Mutating a nanobody against the Bordetella parapertussis HscB homolog

A tryptophan on one of the target's helices was the landmark of this site, a broad aromatic surface amid charged and aliphatic side chains. The target was the co-chaperone protein HscB homolog from Bordetella parapertussis, and the binder a 117-residue nanobody. None of these binders was made or assayed; structures and binding effects alike were computed.

Target sequence: MAADDHFSLFGLPARFALDPVQLEQAWRAVAARVHPDRYATASAAERRVAMQWAARANEAYRQLRDPMLRARYLCEQAGVDLQTESNTAMDPAFLMQQMEWREMLDDARRDPAAFAALRAELEQARLRMQQTLSELIDERGDYQQAGTKVREWMFVEKLAQELSAAQPMQ

Starting nanobody: EVQLVESGGGLVQPGRSLTLSCAASGSISSIDIMGWYRQAPGKQRELVAAIQGSSTDYADSVKGRFTISRDNAKNSIYLQMNSLRPEDTALYYCARDLNSGSPDTYWGQGTQVTVSS

Backbone model:
Amino acid sequence: MAADDHFSLFGLPARFALDPVQLEQAWRAVAARVHPDRYATASAAERRVAMQWAARANEAYRQLRDPMLRARYLCEQAGVDLQTESNTAMDPAFLMQQMEWREMLDDARRDPAAFAALRAELEQARLRMQQTLSELIDERGDYQQAGTKVREWMFVEKLAQELSAAQPMQ
Amino acid sequence: EVQLVESGGGLVQPGRSLTLSCAASGSISSIDIMGWYRQAPGKQRELVAAIQGSSTDYADSVKGRFTISRDNAKNSIYLQMNSLRPEDTALYYCARDLNSGSPDTYWGQGTQVTVSS
Repeated sequence: MAADDHFSLFGLPARFALDPVQLEQAWRAVAARVHPDRYATASAAERRVAMQWAARANEAYRQLRDPMLRARYLCEQAGVDLQTESNTAMDPAFLMQQMEWREMLDDARRDPAAFAALRAELEQARLRMQQTLSELIDERGDYQQAGTKVREWMFVEKLAQELSAAQPMQ
Repeated sequence: EVQLVESGGGLVQPGRSLTLSCAASGSISSIDIMGWYRQAPGKQRELVAAIQGSSTDYADSVKGRFTISRDNAKNSIYLQMNSLRPEDTALYYCARDLNSGSPDTYWGQGTQVTVSS
């Protein structure tokens, strides 16, 4: 049993699919327990613990509210190492998709229609990746393949950041 | 609204172990903060150990010797005290939340731990 399990902190099952309203409500309940107003007359030791646990709750919330980070967390808890170089072979179809998106990014710097098209494709990729991760994690327990999908998603997010930094010329 | 009852204290020789228990009369959720406090004669009550879910924290003077744990099925928390020293002699209390300075905090009778030759 993991000592710092983010899901157990919020009283939630360790699953990829979760209700974001339920997560936010759980986080607010935990945060209320450590709110500074409760510790105005507390000892230094009590305030220190409350501050440490508030920071832990906020970090856990950050990791669980973002579906990509949540999937990464679940894979890491299952023993999949996502920090070493991506040493597993990438899906050839995804490699081809990467190349196509890179060409669209180059076009997007100068063409508003290409910008919008790439943005839409990245949004669709996010949706498909979420569906795939829900199946891999929650239905099959296939964390090795889930880890592969998380690495692909990390590329999608990096490309989305590059797209946001590229403003098309009007 | 939740009553907490401590037990398990006693007279022990230095170097021995004791396990303290704290039973709750009402439901305690995993997000509630629970703590063990102690008060030696002539001293102020101090936080010894705290738990929230699976997170724990300990006073420096007891790190490595004491272990706080929780059994949700029994609505109970425990304090395993190993390698007891005379300075651990105190009245031990279980409390909800980390706010020993609040006038609203209920402090029961506690359970006495005496470490003496």

Numbering ran sequentially along each chain. In the starting model, the binder's I33, A50, Q52, S55 and D57 surrounded that tryptophan, W53. CDR1 met target R33 through I31, D32 and I33. In CDR3, D97 paired with target R38, L98 lay against target Y39, E46 and V49, and S100 hydrogen-bonded to E46, as did the binder's framework Y37. Each mutant was compared with the parent sequence, meaning the best design up to that point.

Consider first I31K, I33E and Q52M: predicted affinity was about level with that of the parent sequence. K31 kept only target V30 of its former neighbours, and E33 exchanged packing against target R33 and W53 for a hydrogen bond to Y39. M52 stayed on W53 and reached target V34. Gains and losses may have cancelled, and the mutations were not kept.

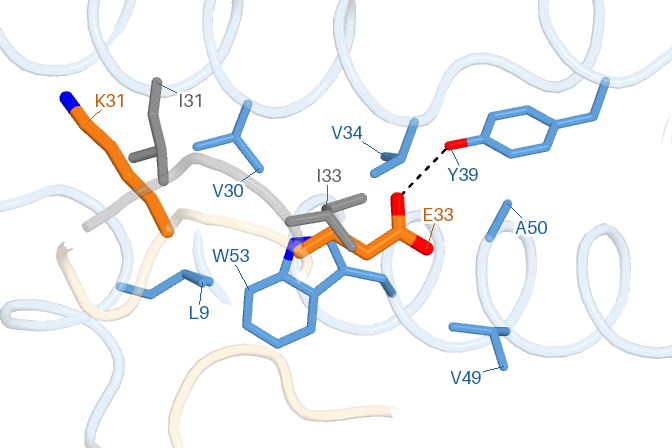
I31K and I33E near target V30, Y39 and W53, with old side chains gray, new ones orange and target residues blue. In every panel, a dashed line is a polar contact in that particular model; a bond that most other predictions lack is treated as absent in the text.

With Q52I alone, predicted binding went up. The glutamine had rested against target W53, whereas the isoleucine touched both W53 and L9, suggesting that an aliphatic side chain suited this nonpolar spot better than an amide. Nearby, the binder's I31 added contacts with target F10 and R33, and S55 hydrogen-bonded to W53. This mutant became the parent sequence.

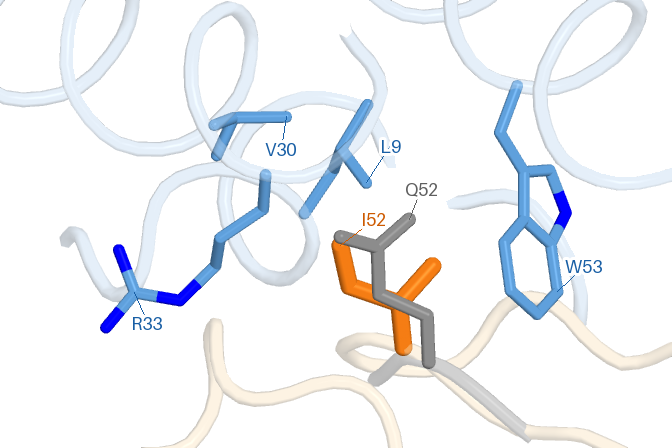
Q52I with target L9, V30, R33 and W53.

Here is what T56I, N99S and S100K did: they lowered predicted affinity sharply. Position 56 remained peripheral, but CDR3 rearranged its bonds. S99 bonded to target E46 where N99 had held the R38 backbone, and K100 gave up the serine's bonds to E46 to lie against target A42. The salt bridge from binder D57 to target R48 also disappeared. No single mutation could be blamed.

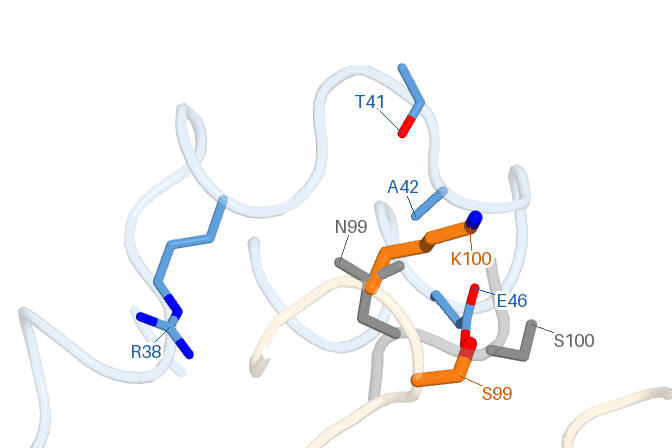
N99S and S100K with target R38, A42 and E46.

As a variant of the parent sequence, the mutant with D57H, L98I and S100K was predicted to be about as effective a binder. H57 lost the salt bridge to target R48 but stayed against V49, and I98 reproduced the leucine's packing. K100 this time retained a backbone hydrogen bond to target E46, so lysine could apparently be accommodated there. The parent sequence stood.

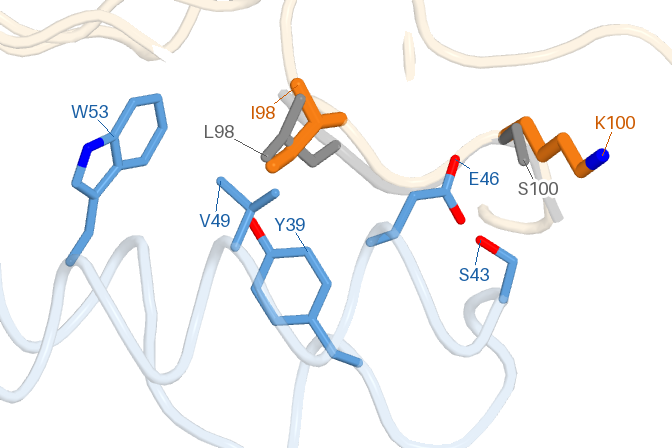
L98I and S100K with target Y39, E46 and V49.

When I51L, I52Y and L98K were made, the nanobody was predicted to bind far worse. It could not be placed reliably on the target, leaving no new contacts to inspect. I51 had only grazed target W53, but I52 and L98 had occupied hydrophobic patches. A bulky tyrosine between target L9 and W53, or a charge against Y39 and V49, could plausibly have disrupted them.

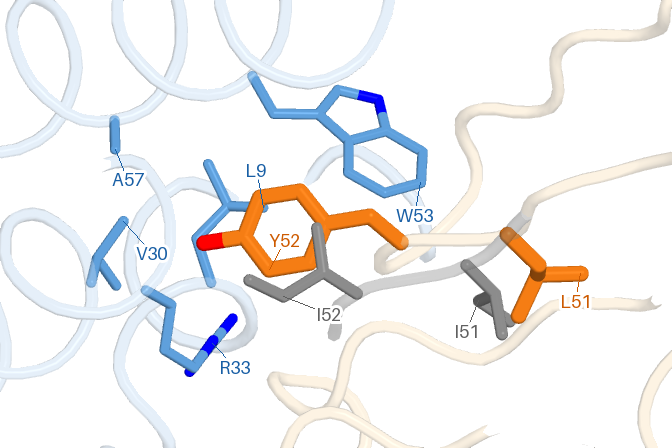
I52Y and I51L with target L9, R33 and W53.

Consider N99V with T105S: computed affinity fell far below that of the parent sequence. Again no dependable binding arrangement emerged. N99 had hydrogen-bonded to the backbone of target R38, whereas T105 had made no lasting contact. That cast more suspicion on the valine, although this pair could not settle it.

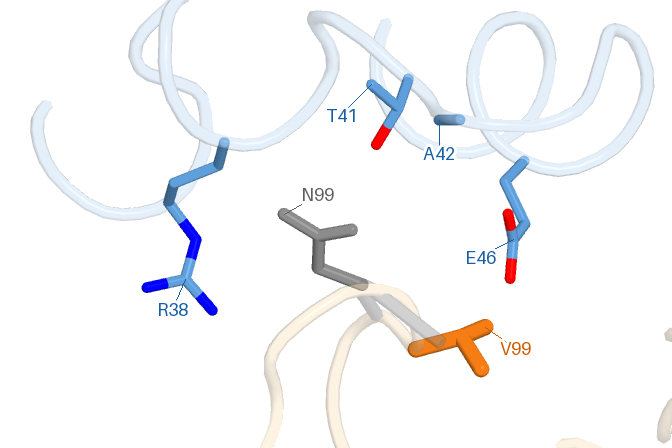
N99V with target R38, T41, A42 and E46.

With S55T, D57S and N99G, predicted binding stayed roughly put. T55 moved its hydrogen bond from target W53 to D4, and S57 kept packing while losing the salt bridge to target R48. G99 traded the bond to target R38 for a backbone bond to E46, while binder D104 picked up R38. These exchanges seemed to balance, and none was carried forward.

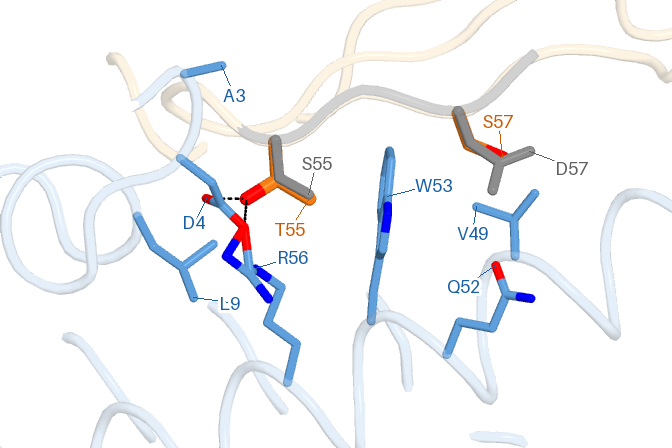
S55T and D57S with target D4, V49 and W53.

Here is what I31D and S100R did: they greatly reduced predicted affinity. D31 gained a salt bridge with target R33 but lost the isoleucine's packing against F10 and V30. R100 kept the backbone bond to target E46 without the serine's side-chain bond, and binder D57 let go of target R48 and V49. Both new charges complemented their neighbours, yet apparently could not repay the lost contacts and the cost of shedding water.

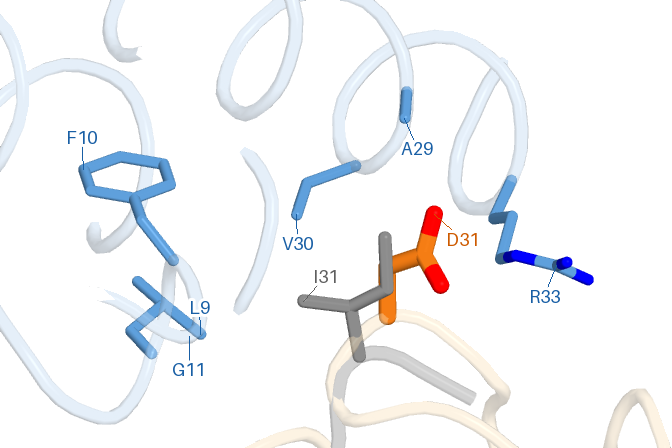
I31D with target F10, V30 and R33.

The mutant carrying S55T and N99H was a weaker predicted binder than the parent sequence. H99 preserved the bond to the target's R38 backbone and added packing against R38 and Y39, but the whole nanobody shifted. T55 came away from target W53, and binder I31 lost contacts with target F10, V30 and R33. The local gain may have been outweighed by that displacement.

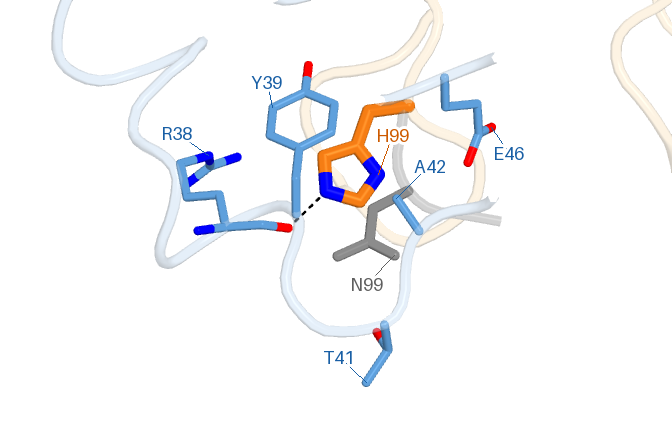
N99H with target R38, Y39 and E46.

When G53T, S55T and Y58A were made, the nanobody was expected to bind better. Glycine had scarcely reached target S8 and L9, whereas T53 lay against L9 and hydrogen-bonded to its backbone. T55 bonded to target D4 while staying on W53. Threonine, with both a hydroxyl and a methyl, suited such mixed surroundings. Y58A removed only a glancing contact with target R48. T53 looked the likeliest contributor, though it was not isolated, and all three entered the parent sequence.

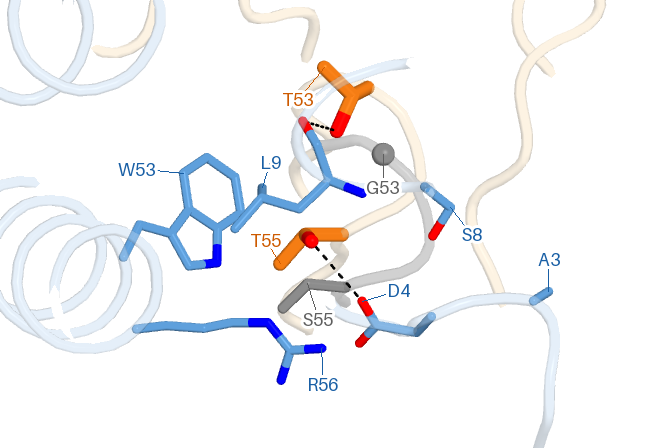
S55T and G53T with target D4, S8, L9 and W53.

Consider T55V, which neither clearly raised nor lowered predicted affinity. Replacing the hydroxyl with a methyl removed the hydrogen bond to target D4, but the valine touched L9 as well as W53. That bond therefore seemed replaceable by nonpolar contact. Threonine was retained.

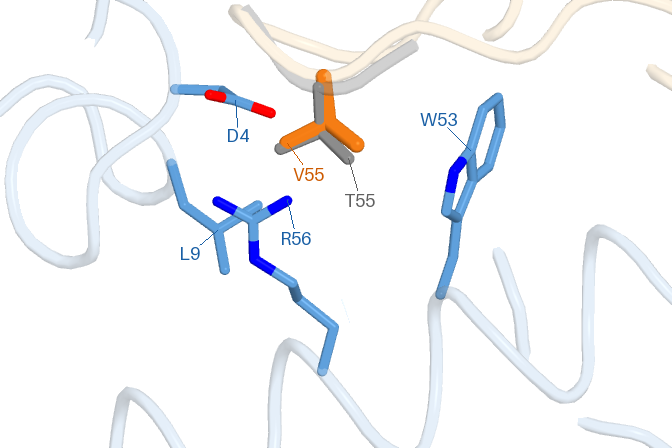
T55V with target D4, L9, W53 and R56.

With S30A and N99V, predicted binding went down. Binder position 30 made no consistent contact either way. V99 leaned on target Y39 in place of A42 and could not supply the asparagine's bond to the R38 backbone, while neighbouring S100 lost a bond to target E46. Valine had now appeared here in two weakened mutants, hinting that its branched shape fitted the loop poorly.

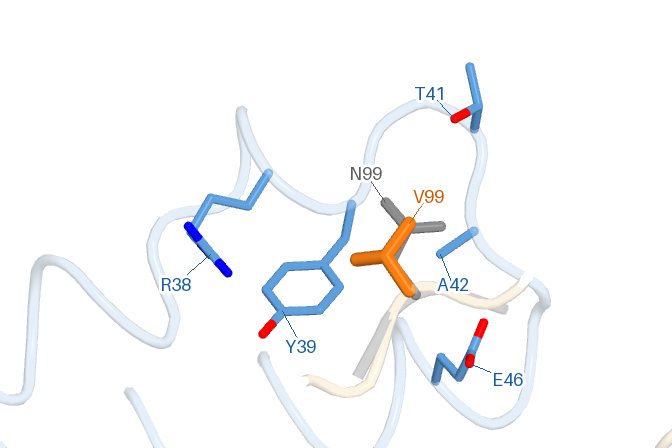
N99V with target R38, Y39, A42 and E46.

Here is what T55I and N99H did: they left predicted affinity essentially unchanged. I55 replaced the bond to target D4 with packing against L9, W53 and R56, much as valine had. H99 left target R38 and A42 and bonded through its backbone to E46. Histidine thus appeared tolerable in this setting, but neither mutation was adopted.

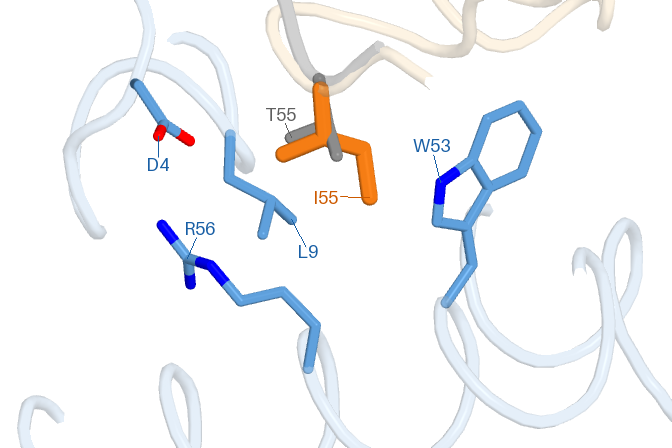
T55I with target D4, L9, W53 and R56.

As a variant of the parent sequence, M34F with T105S was a stronger predicted binder. Neither position engaged the target consistently before or after, so the contacts offered no explanation. Residue 34 usually points into a nanobody's core, where phenylalanine might have steadied CDR1, but that was conjecture. Both mutations were carried forward.

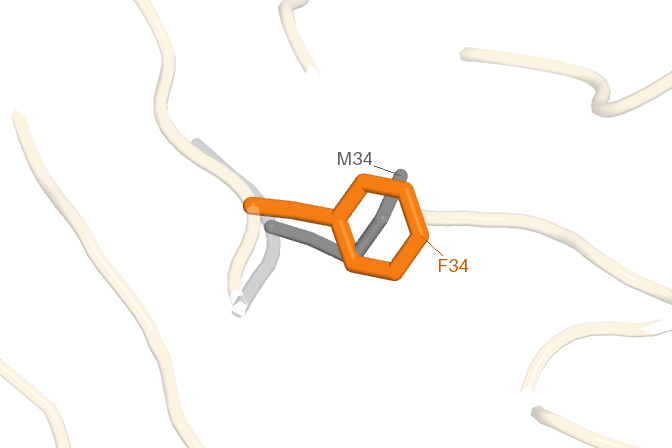
M34F, with no target residue near enough to be drawn.

When I33V and I52F were made, the nanobody was predicted to bind worse. The shorter V33 only brushed target R33 and W53, while F52 spread from W53 onto target V30, R33 and V34. Binder T53 lost its bond to the L9 backbone, and framework Y37 and L47 lost packing against target E46. The ring may have disturbed the fit, the valine may have left a gap, or both.

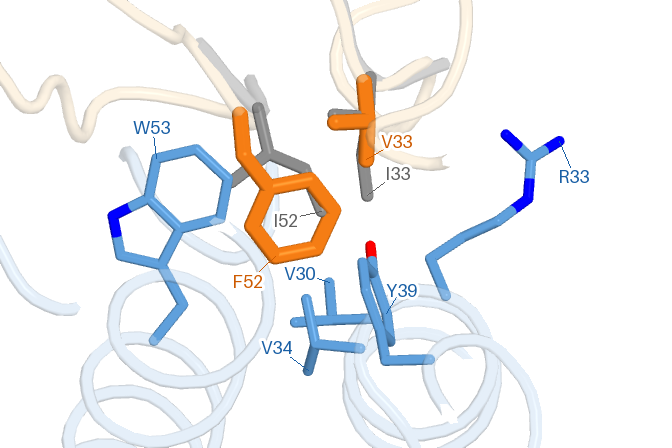
I52F and I33V with target V30, R33, V34 and W53.

Consider the reversions T53G and S105T, which lowered predicted affinity relative to the parent sequence. Glycine surrendered both the packing and the hydrogen bond at target L9, while position 105 still had no stable partner. This supported a role for T53, although an indirect effect of S105T remained possible.

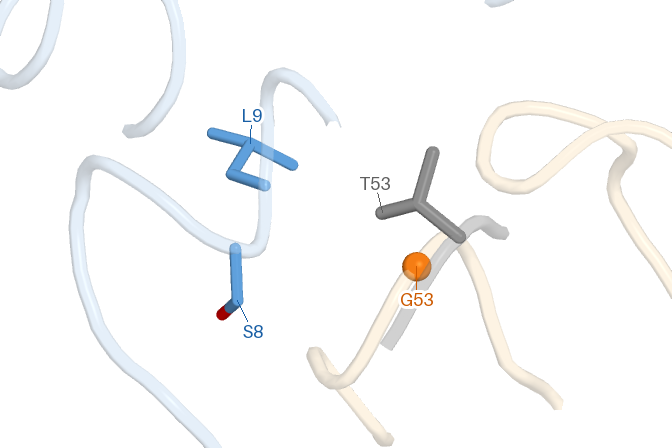
T53G with target S8 and L9.

With N99G alone, predicted binding stayed about where it was. In this parent sequence the asparagine only skimmed target E46, and glycine did the same. The side chain seemed dispensable by now, which fitted the idea that valine's shape had mattered more than a missing amide. The mutation was not kept.

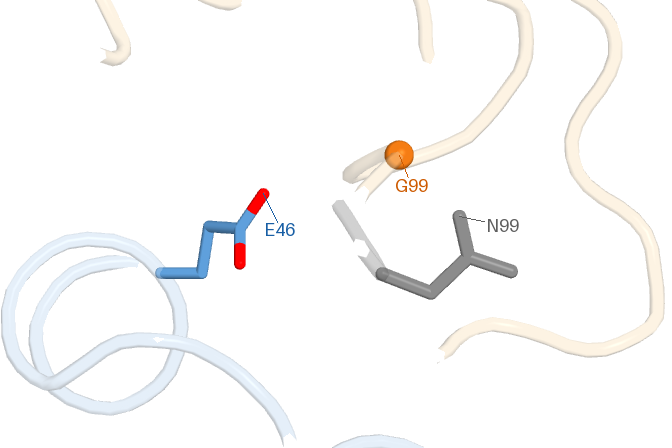
N99G with target E46.

The best design overall carried M34F, Q52I, G53T, S55T, Y58A and T105S. It was predicted to bind far better than the starting nanobody, through a confidently modelled interface.

Final nanobody: EVQLVESGGGLVQPGRSLTLSCAASGSISSIDIFGWYRQAPGKQRELVAAIITSTTDAADSVKGRFTISRDNAKNSIYLQMNSLRPEDTALYYCARDLNSGSPDSYWGQGTQVTVSS

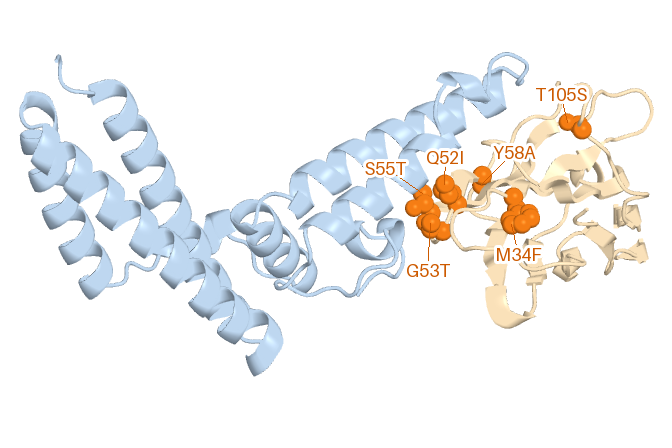
The final complex, with the target pale blue, the binder pale orange and side chains that differ from the start as orange spheres.

The predictions favored aliphatic packing around target W53, supplied by binder I33, A50, I52 and L98, with isoleucine at 52 the only gain shown by a single mutation. Beside that patch they favored threonine at 53, against target L9, and accepted threonine, valine or isoleucine at 55. The best models kept a polar rim, with binder D32 and D97 paired to target R33 and R38, and binder Y37 and S100 bonded to target E46. They also kept a nonpolar I31 and preferred F34 and S105, as a pair, away from the interface. Positions 57 and 99 allowed some variety. The changes to avoid, each seen only alongside other mutations, were aromatic rings at 52, a shortened side chain at 33, aspartate at 31, lysine at 98 and valine at 99.